# Exploring a minibinder against DarP, mutation by mutation

The target is the dual-action ribosomal maturation protein DarP.

Target sequence: MNDIQDDRPEYSGPSKSQLKREMHQLQDLGKRMLDLSNDQLDTLPISGTLRAAIEESRRIRQNEARRRHLQYIGKIIRQEDDTEGLTRAIDAFDAGSEEHTRRHHLAERWRDRMIEEGDSAVGEFLNYCTTADIQHLRNLARNARRDVQKEKNTGQPRKLFRYLRECIDDAESAGG

Starting binder: MSEVQKEFLRQLKELVEKAKKAGLIAYELLAVLEFRASKFLETVKDEEEREKVKELAEEMIPAFIEEYEKYLAEKAEAEQ

Here is the predicted structure of the unmutated complex.
Amino acid sequence: MNDIQDDRPEYSGPSKSQLKREMHQLQDLGKRMLDLSNDQLDTLPISGTLRAAIEESRRIRQNEARRRHLQYIGKIIRQEDDTEGLTRAIDAFDAGSEEHTRRHHLAERWRDRMIEEGDSAVGEFLNYCTTADIQHLRNLARNARRDVQKEKNTGQPRKLFRYLRECIDDAESAGG
Amino acid sequence: MSEVQKEFLRQLKELVEKAKKAGLIAYELLAVLEFRASKFLETVKDEEEREKVKELAEEMIPAFIEEYEKYLAEKAEAEQ
Repeated sequence: MNDIQDDRPEYSGPSKSQLKREMHQLQDLGKRMLDLSNDQLDTLPISGTLRAAIEESRRIRQNEARRRHLQYIGKIIRQEDDTEGLTRAIDAFDAGSEEHTRRHHLAERWRDRMIEEGDSAVGEFLNYCTTADIQHLRNLARNARRDVQKEKNTGQPRKLFRYLRECIDDAESAGG
Repeated sequence: MSEVQKEFLRQLKELVEKAKKAGLIAYELLAVLEFRASKFLETVKDEEEREKVKELAEEMIPAFIEEYEKYLAEKAEAEQ
């Protein structure tokens, strides 16, 4: 073990069981990439060989041929220099979709609470998003409540939602 | 700015435009910008230049994300 500040044992290389698991993980990664749109794939710095293999795999309908082609894709992915970076990007697509949905529903719940409960909900929101402009938020909530109570569609609930979503995004992305 | 740093920024700017076309949210763009930066840094052999590109990435990626969040907000409003 090195005498610098890392107490963990030095990595000695994967066993045969670990290599087999890593190949299955690469095949699973390839399968996840098949679910991406072409535009999403265009954001990834993958080789043209990998890109072509993914597009070819999408045309295969027979289960056995598709399984063999996923093994081929796994071998191509292993040849990529930064499979950890690729894995993180693919994970973000899954987590980003879930996180987007969560933040969307969270903003909807706060919007509805502010319309129904008024200033008490605004005050509670500031405990969650401390950087929100309270006077701006109060004005948006009041206008949204007025639209709902008078059954008018001047877009005020949407303006409230948009500001709440911005606040939530800022609060959760400023984790540094 | 060096030619390596200029090329790095060009690639990141191109990636932001691809992200708009793909409909990525900001979190997804952050992940792919970091992946692109990692791949680009592997191509830079000079260690002093790699460190300058790394510092540039740490400064510019948050700036690109901030501008992208403004873009997403404007797009959502226009689609209402």

All structures and binding effects here are computed rather than measured, so they may be mistaken.

## 1. A22->T

Is A22->T likely to make the binder stickier toward the target?

Prediction: No, likely far less sticky than its parent, the starting design.

A22, in the binder's first helix, rests against target D39 and Q40. The mutant has no reliable modelled placement, but threonine's branched side chain may be too bulky here.

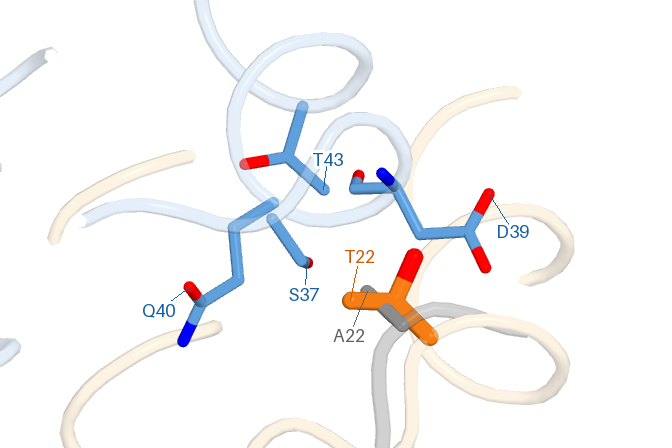
A22->T, with the old side chain in gray, the new one in orange, and target residues including D39 and Q40 in blue. These views use one predicted model apiece and draw its polar contacts as dashes; the discussion ignores those that don't recur across predictions.

## 2. E28->Y

Is the E28->Y mutant predicted to bind the target more strongly?

Prediction: No, it appears to bind more weakly.

E28, in the binder's second helix, lies against target F93. Aromatic rings often pair well, but tyrosine may not fit this spot. Where the mutant sits is uncertain, so its contacts cannot settle the matter.

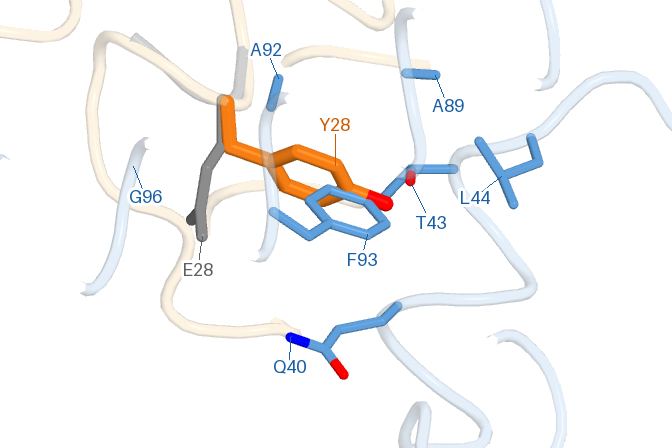
E28->Y near target A92 and F93.

## 3. F35->A

True or false: F35->A would cost the binder some of its predicted binding.

Prediction: True, much of it is lost.

From the second helix, the parent's F35 touches target P45, D82, G85, L86 and A89. No dependable complex emerges with alanine, whose single methyl group probably leaves this largely nonpolar patch uncovered.

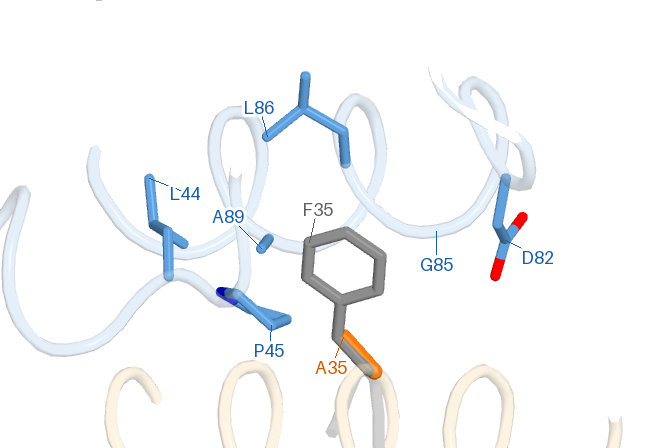
F35->A beside target P45, G85, L86 and A89.

## 4. R36->T

In choosing what to keep, should we expect R36->T to bind worse than the parent?

Prediction: Yes, far worse.

R36, also on the binder's second helix, leans on target P45. Threonine may be too short to replace it, though the mutant's own contacts are unresolved.

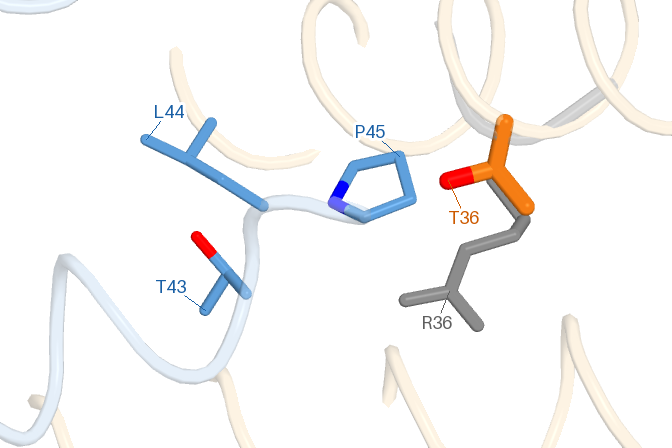
R36->T beside target T43, L44 and P45.

## 5. A22->R

What does A22->R do to the binder's computed affinity?

Prediction: It lowers it sharply.

Arginine might seem a good partner for target D39, which the parent's A22 touches along with Q40. Yet this mutant finds no convincing placement. As with threonine, lack of room is a plausible cause.

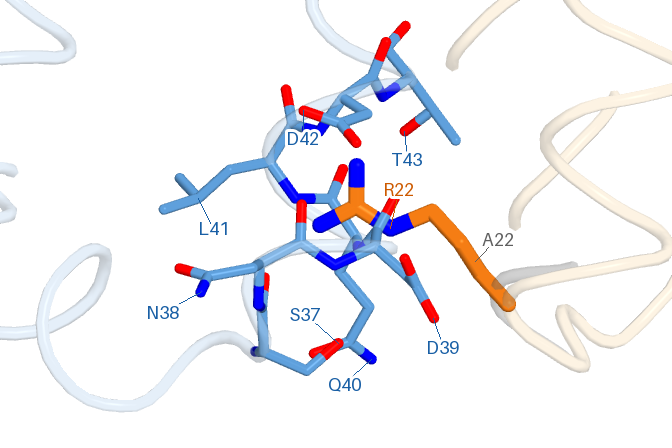
A22->R near target D39, Q40 and D42.

## 6. E42->R

Does E42->R help or hurt predicted binding?

Prediction: It hurts.

On the second helix, the parent's E42 holds a negative charge near the acidic target residues D81 and D82. Reversing that charge ought to ease repulsion, so the parent's contacts do not explain the loss, and the mutant's are too uncertain to read.

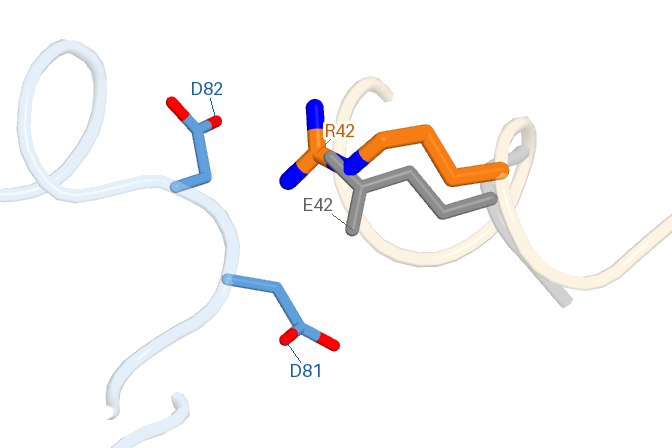
E42->R beside target D81 and D82.

## 7. A19->G

Is A19->G likely to make the binder stickier?

Prediction: No, likely much less sticky.

The binder's A19 only grazes target T43, hardly enough to explain the drop, and the mutant cannot be placed reliably. Glycine's flexibility may destabilize the first helix, where this residue sits.

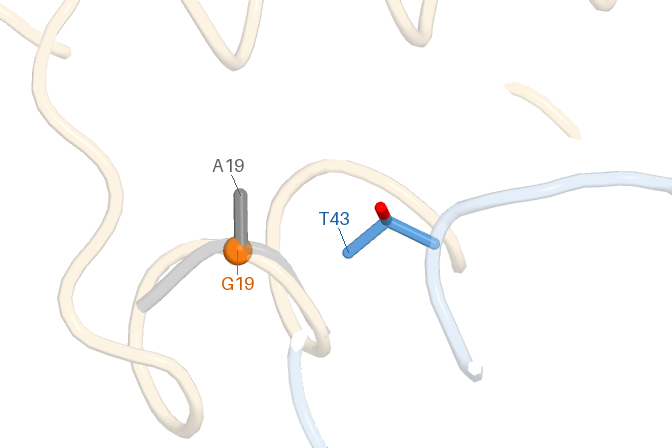
A19->G near target T43.

## 8. S38->E

Is the S38->E mutant predicted to bind more strongly?

Prediction: No, it appears to bind far more weakly.

S38, on the binder's second helix, hydrogen-bonds to target D82. The mutant's arrangement is unclear, but glutamate would presumably replace that bond with repulsion between two negative charges.

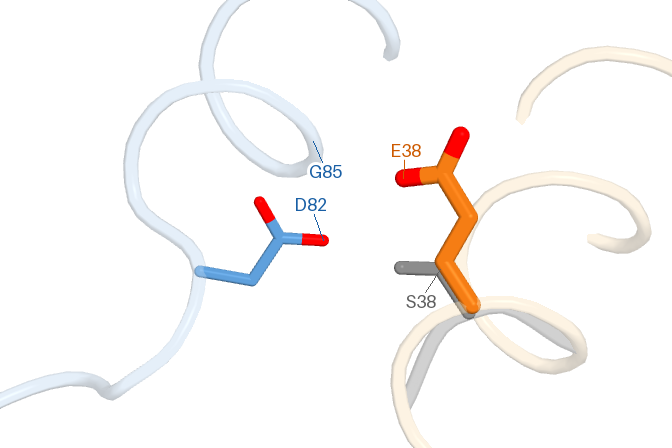
S38->E beside target D82 and G85.

## 9. F35->D

True or false: F35->D is expected to weaken binding.

Prediction: True, and the loss is large.

Aspartate removes the binder's ring from target P45, L86 and A89 and would bring a negative charge near target D82. Both effects could contribute, though there is no trustworthy model of this complex to check.

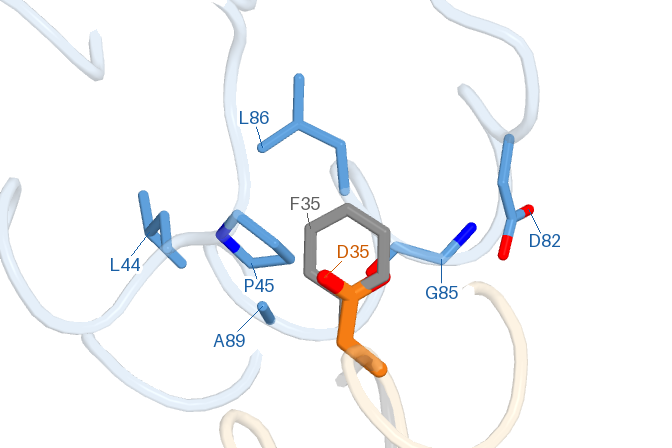
F35->D among target P45, D82, L86 and A89.

## 10. E42->K

As we sort the designs, should E42->K be expected to bind worse than the parent?

Prediction: No, it should bind far better.

Where glutamate faced the like charges of target D81 and D82, lysine lies against D81 and hydrogen-bonds to its backbone. The binder's K39 also gains a salt bridge with target E80.

Charge alone cannot be the explanation, because arginine fares worse than glutamate here. Lysine's compact tip may fit where arginine's broad one does not. This mutant becomes the parent.

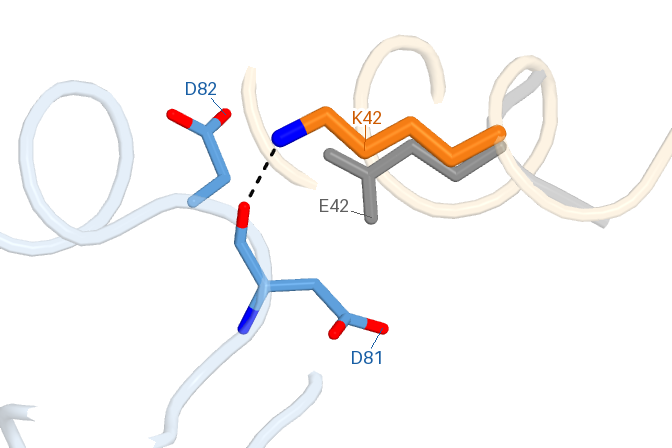
E42->K beside target D81 and D82.

## 11. R36->I

What does R36->I do to modelled affinity?

Prediction: It lowers it greatly.

The parent's R36 rests on target P45, and with isoleucine the binder has no clear placement. Polar threonine and nonpolar isoleucine both fare badly, suggesting that arginine's reach or charged tip matters.

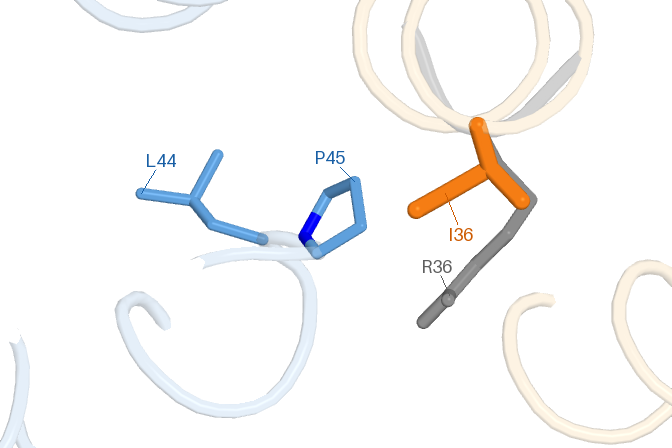
R36->I next to target L44 and P45.

## 12. L15->T

Is L15->T expected to help or hurt binding?

Prediction: It helps.

L15, on the binder's first helix, presses against target T43, whereas threonine only brushes it. Meanwhile, the binder's K18 gains contact with T43, and its R36 gains a hydrogen bond to the T43 backbone. The smaller side chain may let these neighbors settle closer. This mutant, which retains K42, is the new parent.

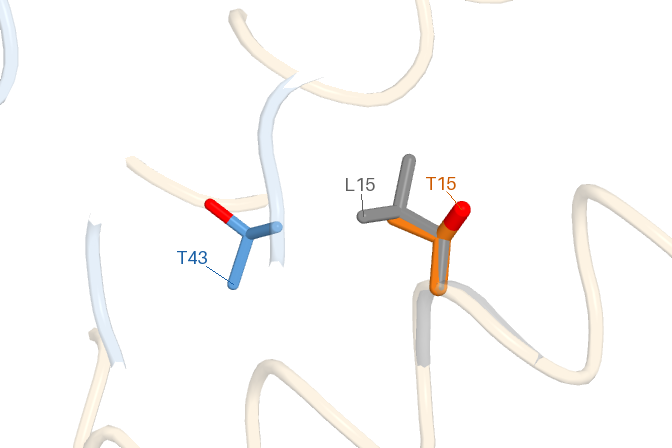
L15->T beside target T43.

## 13. F35->T

Is F35->T likely to make the binder stickier toward DarP?

Prediction: No, likely far less sticky.

In this parent, F35 spans target L44, P45, D82, G85, L86 and A89. Threonine yields no well-defined complex. Like alanine and aspartate, it probably offers too little nonpolar surface to replace the ring.

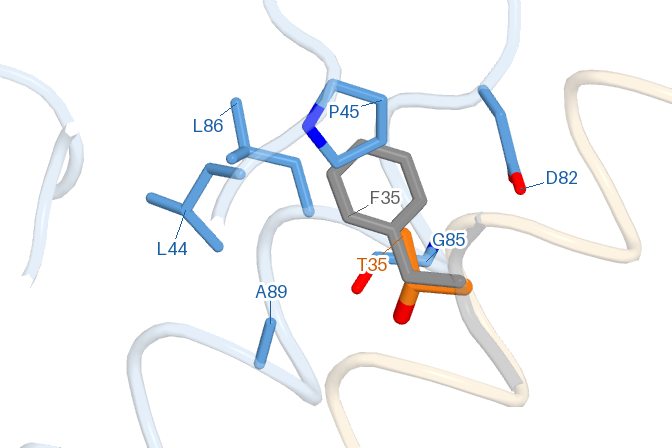
F35->T among target L44, P45, L86 and A89.

## 14. K18->S

Is the K18->S mutant predicted to hold the target more tightly?

Prediction: No, it appears to bind much more weakly.

From the binder's first helix, K18 lies along target D42 and T43 and hydrogen-bonds to the D42 backbone. Serine is probably too short to do both jobs, although the mutant's position remains in doubt.

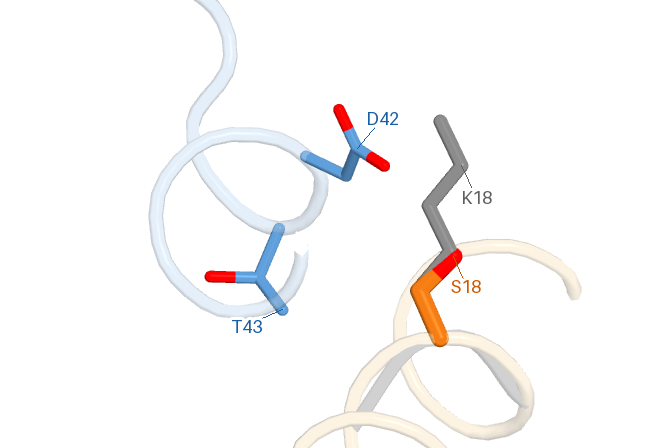
K18->S beside target D42 and T43.

## 15. E28->Q

True or false: E28->Q would cost the binder some of its computed binding.

Prediction: False; it gains binding.

The parent's E28 touches target A92 and F93. Glutamine keeps both contacts and adds a hydrogen bond to the A92 backbone. It likely benefits from an amide that can donate this bond while preserving glutamate's shape, which tyrosine does not preserve. The mutation is kept.

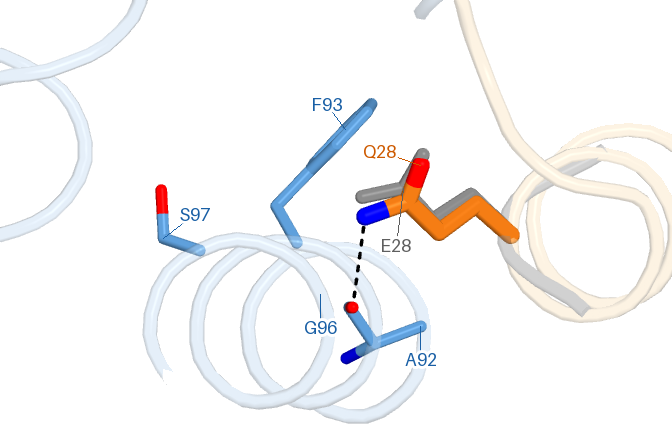
E28->Q beside target A92 and F93.

## What DarP wants from a binder

The best design combines L15->T/E28->Q/E42->K and is predicted to bind far better than the start.

Final sequence: MSEVQKEFLRQLKETVEKAKKAGLIAYQLLAVLEFRASKFLKTVKDEEEREKVKELAEEMIPAFIEEYEKYLAEKAEAEQ

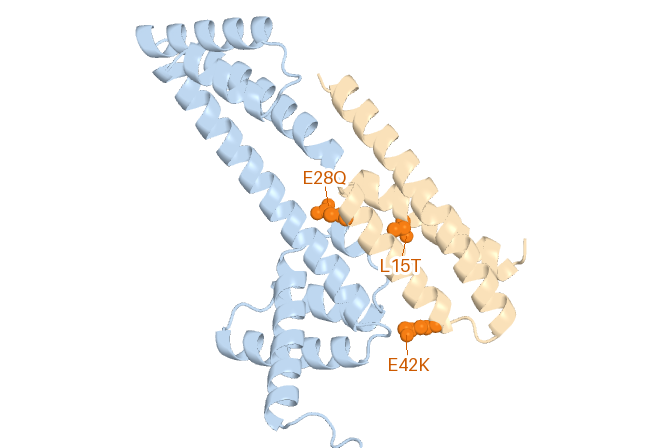
The final complex, with the target in pale blue, the binder in pale orange, and the mutated side chains T15, Q28 and K42 as orange spheres.

The predictions favor a large nonpolar side chain at binder position 35, where phenylalanine covers the target patch around L44, P45 and L86. The binder's L24 and V32 add nonpolar contact with target F93, though no mutant tests them.

Around these, the predictions favor long polar side chains that reach the target's backbone: binder K18 to target D42, Q28 to A92, and R36 to T43. The target's acidic loop, E80 to D82, is best met by the binder's S38, K39 and K42. In the binder's first helix, alanine is preferred at 19 and 22, and threonine over leucine at 15.

On the binder, the predictions argue against small replacements for F35, shorter side chains at 18 or 36, extra bulk at 22, glycine at 19 and tyrosine at 28. They also disfavor glutamate facing the acidic loop, and arginine as a stand-in for lysine at 42.